# Mutating a minibinder against a DinB family protein

The surface this binder covers, on a DinB family protein from Bacillales, includes a histidine-rich helical patch, a helix bearing tryptophan and methionine, and strands flanking a proline-containing loop. Charged side chains are scattered among them. The binder is a helical miniprotein of 70 residues.

Target sequence: MKLWFKHNWLLRDQWYEWCQEVPYEELVKERTGGVGSIMRTLFHMIDVEWSWIQMMQEKPHDEENFEEYNTVDKIQELDRRYRLDIKDFIENWNDNLETTPFYFHEPSGKVHVDAWGEIMRHTIAHQIHHLGQISVWAREMGKAPLSANVIGRGLIQPQSVQTKDV

Starting binder: RRLTEAELRTLRMYARLYGLRPQREVADALESGAPVSRETVREYRRAVEESDFASRRALELIDELIDELP

This is the structural model for those sequences.
Amino acid sequence: MKLWFKHNWLLRDQWYEWCQEVPYEELVKERTGGVGSIMRTLFHMIDVEWSWIQMMQEKPHDEENFEEYNTVDKIQELDRRYRLDIKDFIENWNDNLETTPFYFHEPSGKVHVDAWGEIMRHTIAHQIHHLGQISVWAREMGKAPLSANVIGRGLIQPQSVQTKDV
Amino acid sequence: RRLTEAELRTLRMYARLYGLRPQREVADALESGAPVSRETVREYRRAVEESDFASRRALELIDELIDELP
Repeated sequence: MKLWFKHNWLLRDQWYEWCQEVPYEELVKERTGGVGSIMRTLFHMIDVEWSWIQMMQEKPHDEENFEEYNTVDKIQELDRRYRLDIKDFIENWNDNLETTPFYFHEPSGKVHVDAWGEIMRHTIAHQIHHLGQISVWAREMGKAPLSANVIGRGLIQPQSVQTKDV
Repeated sequence: RRLTEAELRTLRMYARLYGLRPQREVADALESGAPVSRETVREYRRAVEESDFASRRALELIDELIDELP
């Protein structure tokens, strides 16, 4: 669990750096698919991740106003605050939490019940999906996207292999 | 029939949490609390259904609300 968030946070930080070299007009341009623009997508990814984890912990999760956080530097600042709110929940994750119920009540009295393990994976997959959208938009503007490859990042060290002398 | 504040809050929360992006003009009309036509709510439903993270829960709630409109 926590290694997926470590990967996602590292890759998101690299995308913030990638955005620093992009004209503002290209970052806010309305594009086909997703949630509209690169800038809005950056804001959206951190909001979904933060708000789900806040709700599982029964903590405040009021949505910020995008108009107040509509630059890369401001979104990075918001992201730092959001990570401080959720980092301990992620670091203390263990398999006993996987089937913990999350209750969502509709006004009609209908109740939805989801497993915490599914919610955590939804937040991971949600960013992966949206970074794929940004990658397509990057190519459309003529700028190479970042690699989404997890293999070779050194997040997990392989077990030492005993080999014959060659 | 007007949508209640609780119904609007639930639709907004589903849109937020599942990354649904209904058309802004339609969402604003629903959120103003003014009476809405079935066609306006159906437009909102189409926008939710076409979203990358289309949520069956949101679509079912919208369908229930459509059934209560004149």

All structures here are computer models, and their binding effects are predicted rather than measured. Each design adds a mutation to the best design so far, initially the starting binder.

## Binder loops and the target's histidines

Problem: Is G19D predicted to be a gain-of-affinity mutation?

Solution: No, it reduces predicted affinity. Binder G19, in the loop after helix 1, only grazes target V35 and H44. Aspartate rests against H44 and hydrogen bonds to it, so the contacts alone do not explain the loss. The loop may need glycine's backbone freedom.

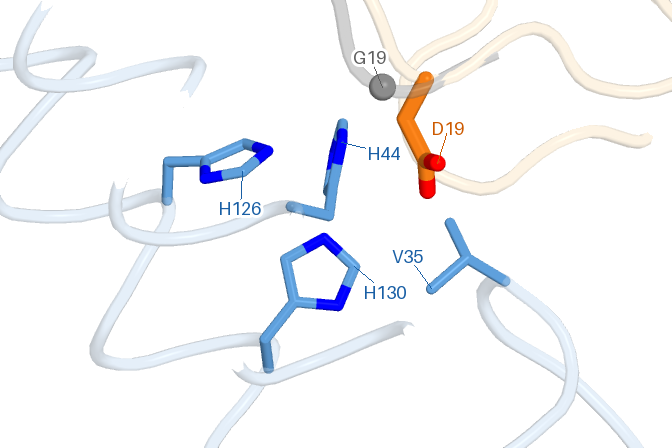
G19D near target V35, H44, H126 and H130, with the old residue gray, the new one orange and target residues blue. Here and below, any dashes link polar atoms that lie close in one sampled model; a bond that most other predictions lack is treated as absent in the text.

Problem: Is F53A expected to increase the binder's affinity for the target?

Solution: No, a large decrease is expected. The ring of binder loop residue F53 nestles among target H122, H126, H129 and H130. With only alanine's methyl group there, the binder cannot be placed reliably, suggesting that the ring anchors it.

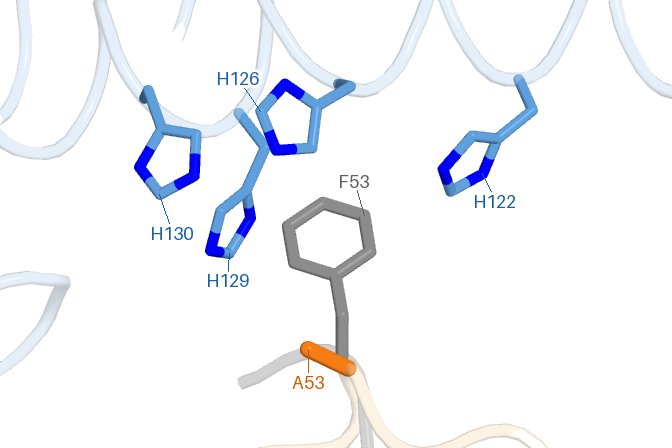
F53A, laid onto the earlier design's pose, with target H122, H126, H129 and H130.

Problem: The D52Y variant and the best design so far are predicted to bind about equally. True or false?

Solution: False; the variant is predicted to bind far worse. Binder D52, in the same loop as F53, lies against target H129 and hydrogen bonds to both H129 and Q133. Tyrosine leaves the binding arrangement uncertain, perhaps because a bulky, neutral ring cannot reproduce the bonds of a short carboxylate.

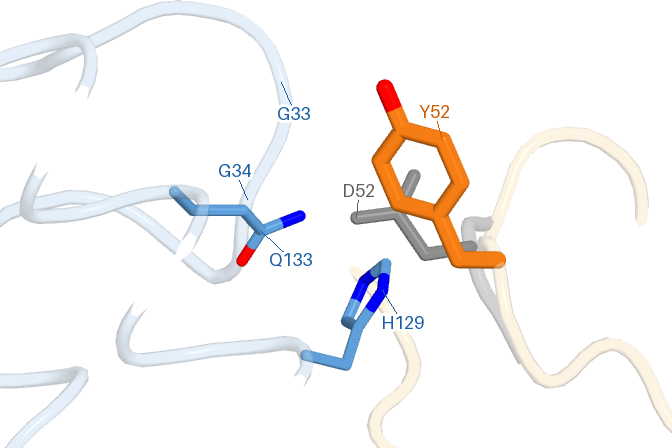
D52Y beside target G33, G34, H129 and Q133.

Problem: I need predicted binding at least as good as the best design so far. Does G19N clear that bar?

Solution: No, it falls short in the prediction. Where glycine makes only glancing contact, asparagine presses against target V35 and H44 and hydrogen bonds to H44 and H130. Added bonds again bring no benefit. Since asparagine is neutral, charge alone is unlikely to be the difficulty here.

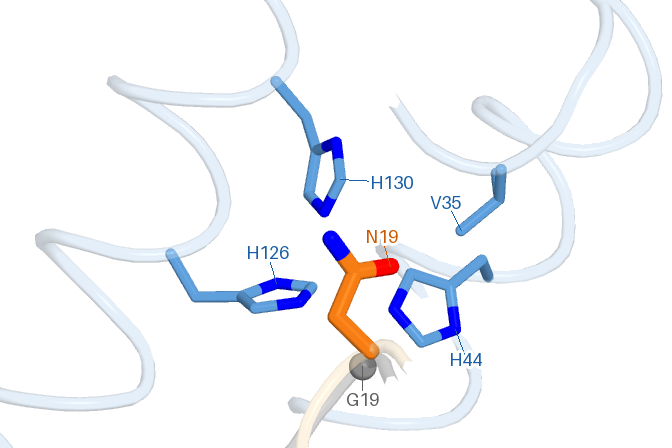
G19N with target V35, H44, H126 and H130.

Problem: Does F53L bring a gain in modelled affinity?

Solution: No, modelled affinity drops sharply. Leucine merely brushes target H126 and H130, giving up phenylalanine's close fit against these and H122 and H129. Being hydrophobic seems insufficient: the histidines probably favor a broad, flat ring.

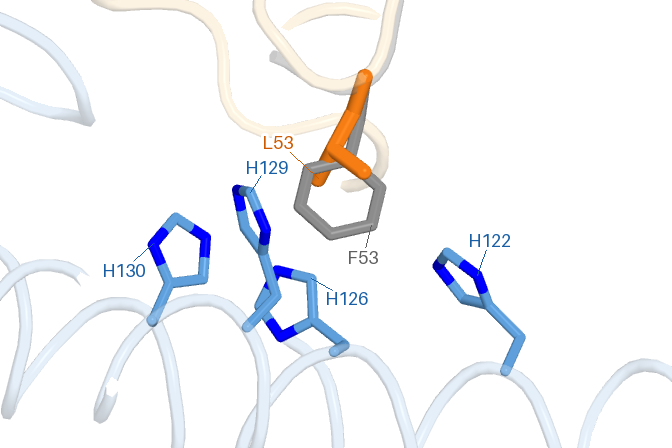
F53L among target H122, H126, H129 and H130.

## Around target P107 and H129

Problem: Should we expect E7W to increase affinity?

Solution: No, a decrease is expected. Binder E7, on helix 1, rests on target P107, whereas tryptophan hardly meets it. Glutamate's flexible carbon chain may settle against the proline more easily than a large, rigid ring can.

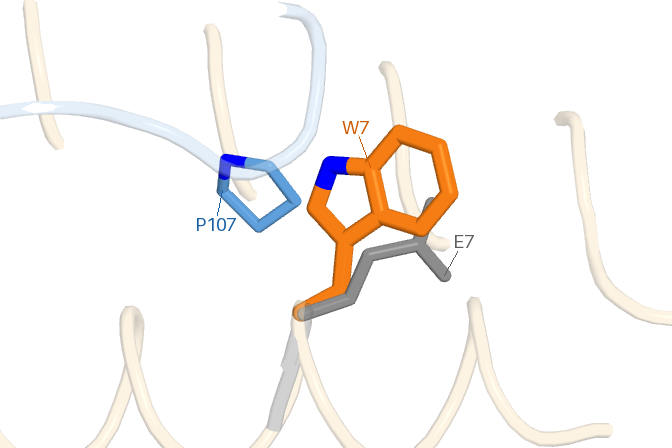
E7W next to target P107.

Problem: D52N leaves predicted binding about the same. True or false?

Solution: False; predicted binding is much weaker. Asparagine is nearly the size of aspartate, yet it loses the hydrogen bonds to target H129 and Q133 and only skims H129. This points to the carboxylate itself, with its charge and two accepting oxygens, as the useful feature.

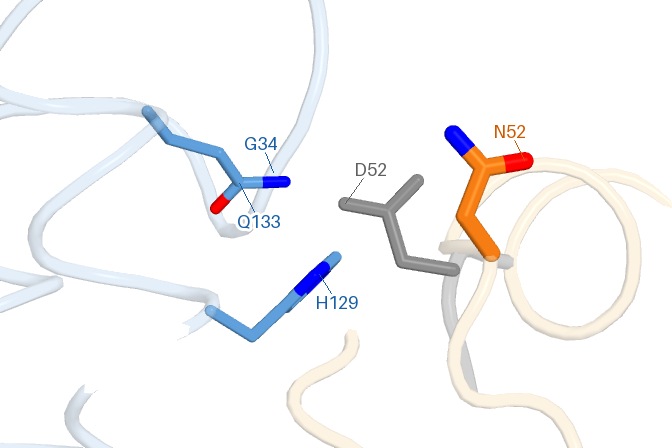
D52N near target G34, H129 and Q133.

Problem: I need to match the best design so far, still the starting binder. Is L61F predicted to manage that?

Solution: Yes, and it is predicted to surpass it by a wide margin. Binder L61, on helix 4, scarcely reaches target E106, while phenylalanine lies against both E106 and P107. Aromatic faces pair well with proline rings, which may outweigh the lost packing between binder R16 and target D47. L61F is carried forward.

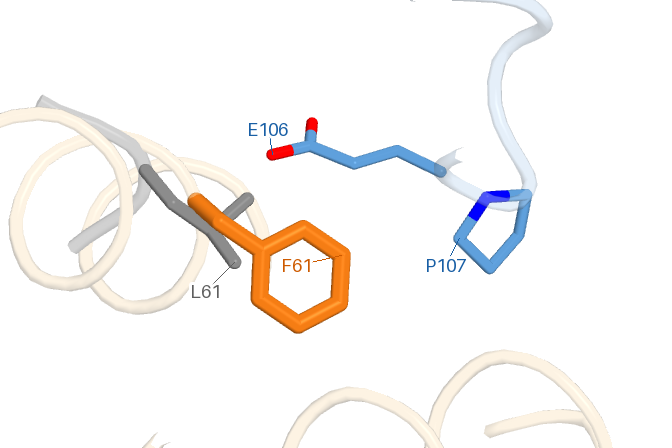
L61F with target E106 and P107.

## The end of binder helix 1 and its loop

Problem: Is L17I a gain-of-affinity mutation in the models?

Solution: No, modelled affinity is essentially unchanged, so L17 stays. Leucine contacts target W52 and M55, while isoleucine meets target F104 instead. Binder R9 replaces A6 and E7 against target P107, and binder T10 trades target F104 for E106 and a hydrogen bond to the S108 backbone. These gains and losses seem to cancel.

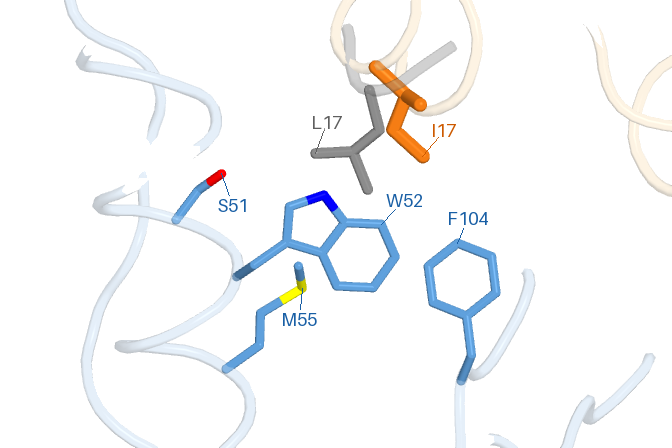
L17I amid target S51, W52, M55 and F104.

Problem: Is L20V expected to strengthen binding?

Solution: No, little change is expected, and L20 remains. This binder loop leucine leans on target V35, and the shorter valine has no consistent contact. That hydrophobic touch apparently contributes little.

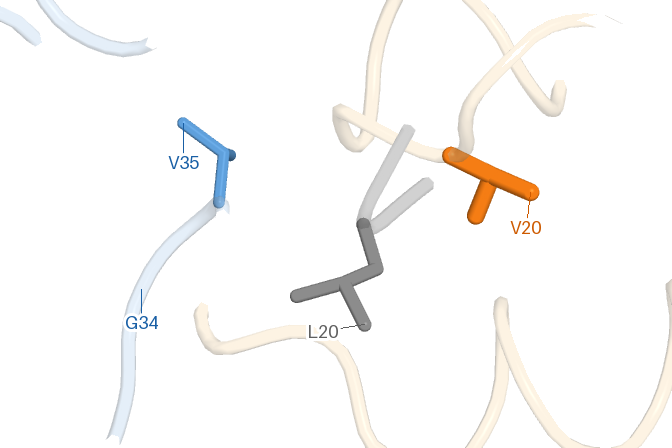
L20V beside target G34 and V35.

Problem: Y18L and the best design so far have about equal computed affinity. True or false?

Solution: False; the variant is computed to bind better. Binder Y18, on helix 1, sits against target W52, while leucine only grazes target V35 and H44. Packing also disappears between binder Y14 and target E106, and between binder L17 and target M55. These contacts do not explain the improvement. Y18L joins L61F in the best design so far.

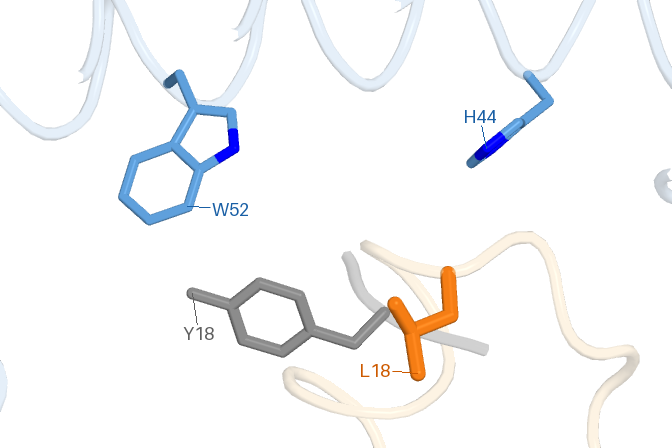
Y18L with target H44 and W52.

## Across the binder's helices

Problem: I need to preserve predicted affinity. Does S32A clear that bar?

Solution: Yes, it is predicted to match the best design so far. Neither serine nor alanine at this helix 2 position keeps contact with the target, consistent with a tie. S32 stays.

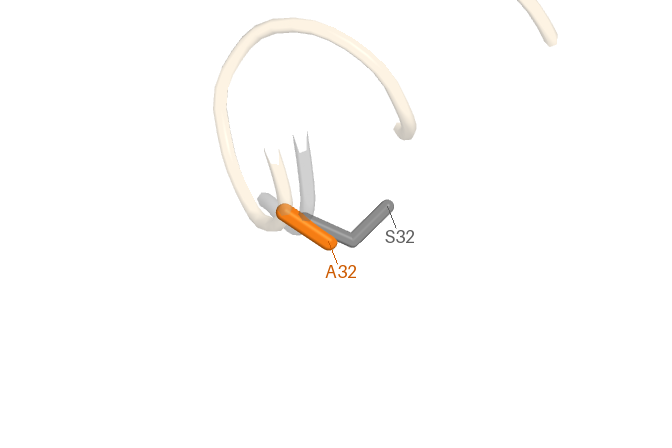
S32A, with no target residue close enough to draw.

Problem: Does E60D bring a predicted gain in affinity?

Solution: No, predicted affinity holds level, and E60 is kept. This helix 4 glutamate only brushes target K110. Aspartate retains the charge but loses the contact, which was probably too slight to matter.

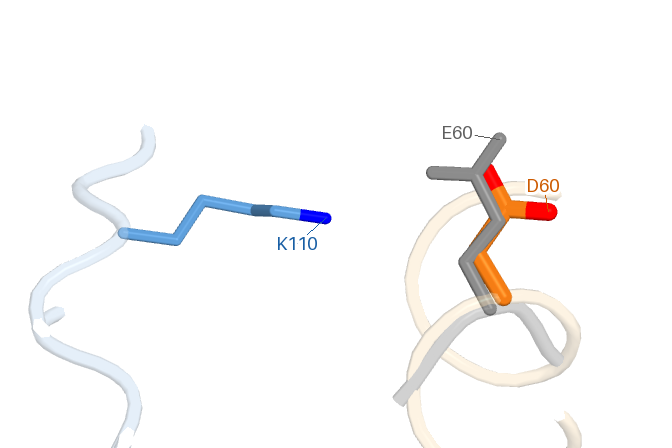
E60D near target K110.

Problem: Is R9K expected to raise affinity?

Solution: No, it is expected to stay about the same. Both side chains are positive, and neither engages the target consistently from this spot on helix 1. The binder retains R9.

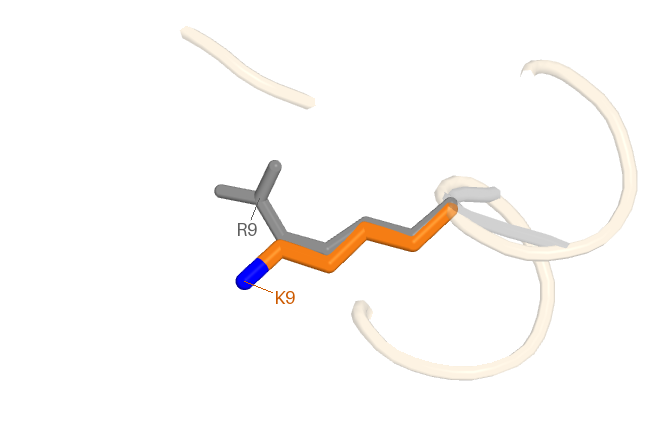
R9K, with no target residue within drawing range.

Problem: With Y18L in place, the reversal F61L leaves predicted binding about equal. True or false?

Solution: False; the variant is predicted to bind far worse. Snug packing against target E106 and P107 dwindles to a light touch. Binder R12 also loses its salt bridge to target E63, and binder Y14 and D52 lose hydrogen bonds to target E106 and Q133, respectively. The ring may steady the wider interface, and F61 stays.

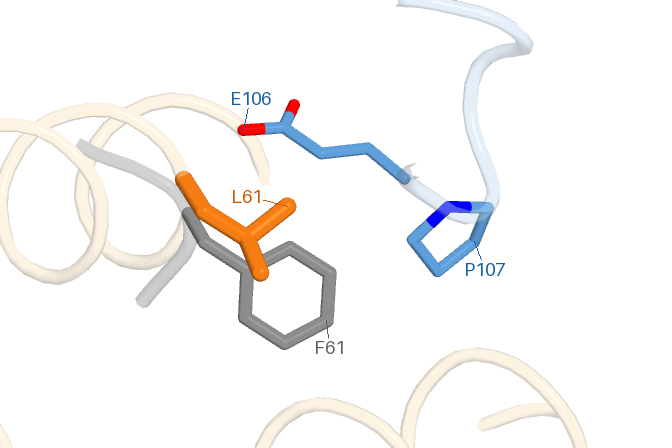
F61L beside target E106 and P107.

## Binder loops and the middle of helix 1

Problem: I need a binder at least as good as the best design so far. Is D52F predicted to qualify?

Solution: No, its predicted binding falls short. Phenylalanine rests against target G33 and H129 but cannot form aspartate's hydrogen bonds to H129 and Q133. Binder A6, E7, R9 and T10 also change contacts as they do with L17I. That design ties, so the missing carboxylate is the likelier cause.

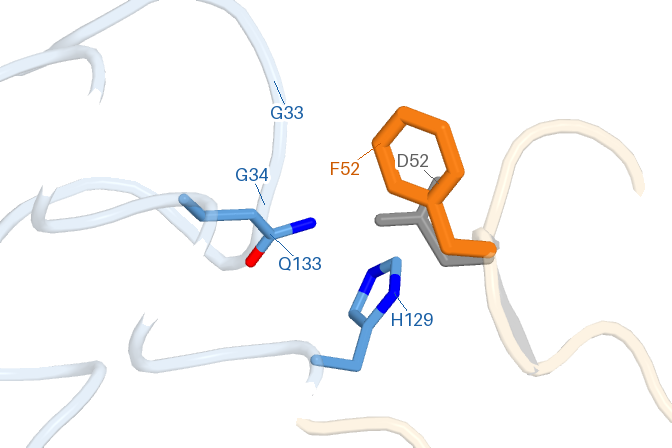
D52F with target G33, G34, H129 and Q133.

Problem: Is S37A computed to be a gain-of-affinity mutation?

Solution: No, computed affinity is about the same, so S37 remains. Neither residue at this loop position holds on to the target. Binder M13 loses its packing against target M55, at no evident cost.

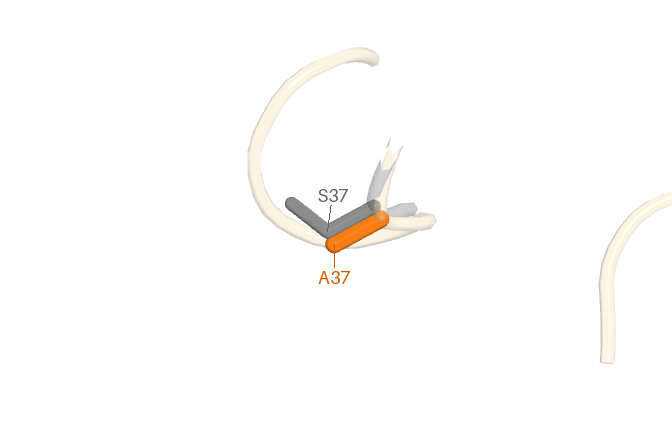
S37A, with no target residue near enough to show.

Problem: Should M13F be expected to increase affinity?

Solution: No, no real change is expected, and M13 is kept. From helix 1, methionine and phenylalanine both lie against target M55 and F104. This hydrophobic patch seems to accept a flexible chain or a ring equally well.

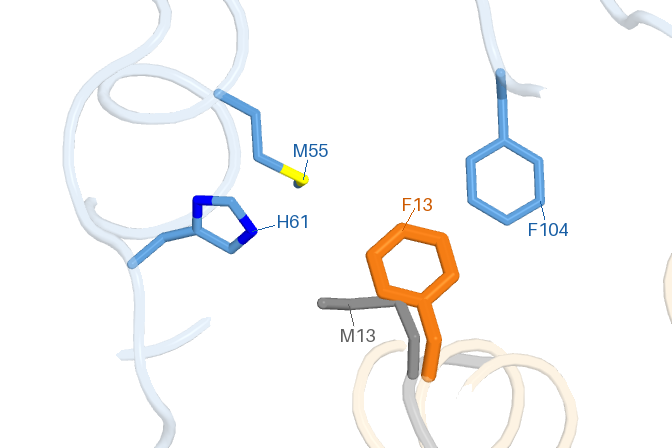
M13F among target M55, H61 and F104.

Problem: G19T and the best design so far are modelled to bind about equally. True or false?

Solution: False; the variant is modelled to bind worse. Threonine loses glycine's faint contact with target V35 and H44. Binder L17 and L20 gain packing against target M55 and H44, respectively, but binder R21 loses its salt bridge to target E30 and its contact with the like-charged target R40. As with aspartate and asparagine, a side chain here may disturb the loop's shape.

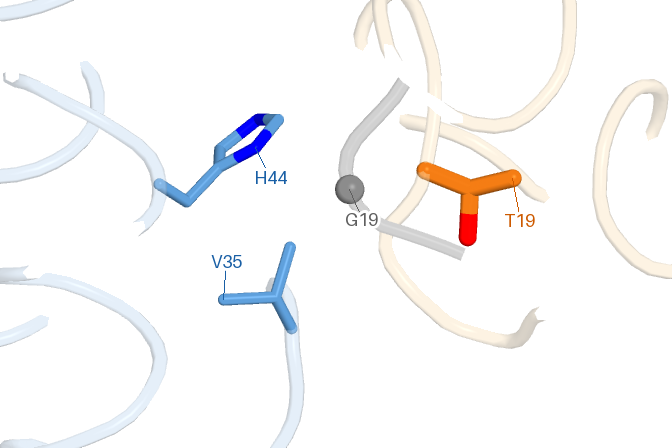
G19T near target V35 and H44.

## What this target wants from a binder

The best design overall is Y18L/L61F. It is predicted to bind far better than the start, and its interface is modelled with confidence.

Final binder: RRLTEAELRTLRMYARLLGLRPQREVADALESGAPVSRETVREYRRAVEESDFASRRALEFIDELIDELP

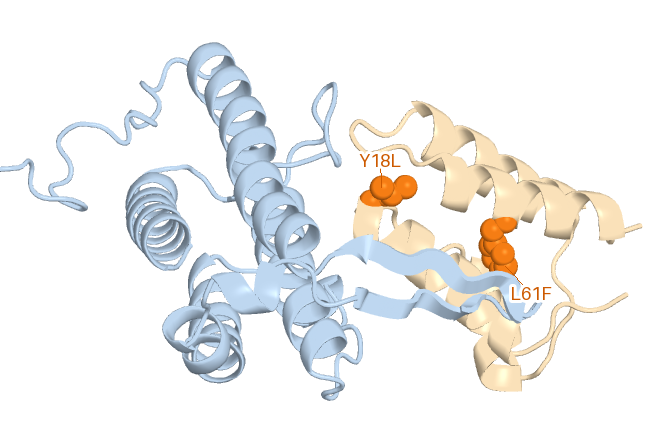
The final complex, with the target pale blue, the binder pale orange and the Y18L/L61F side chains as orange spheres.

The predictions favor two aromatic anchors on the binder: F53 among target H122, H126, H129 and H130, and F61 against target E106 and P107. Leucine is a poor substitute for either. They also favor a short carboxylate at binder position 52, bonding to target H129 and Q133, along with glycine at binder position 19 and leucine over tyrosine at 18.

Hydrophobic binder residues 13 and 17 cover target W52, M55 and F104, and each tolerates the hydrophobic replacement tried. Modelled salt bridges link binder R12, R16, R21, R57 and E64 to target E63, D47, E30, D114 and K110, respectively, though none is tested by direct mutation.

The predictions argue against shrinking either anchor, replacing binder D52 with an amide or aromatic ring, putting tryptophan at binder position 7, or adding a polar side chain at 19, even one that makes new hydrogen bonds.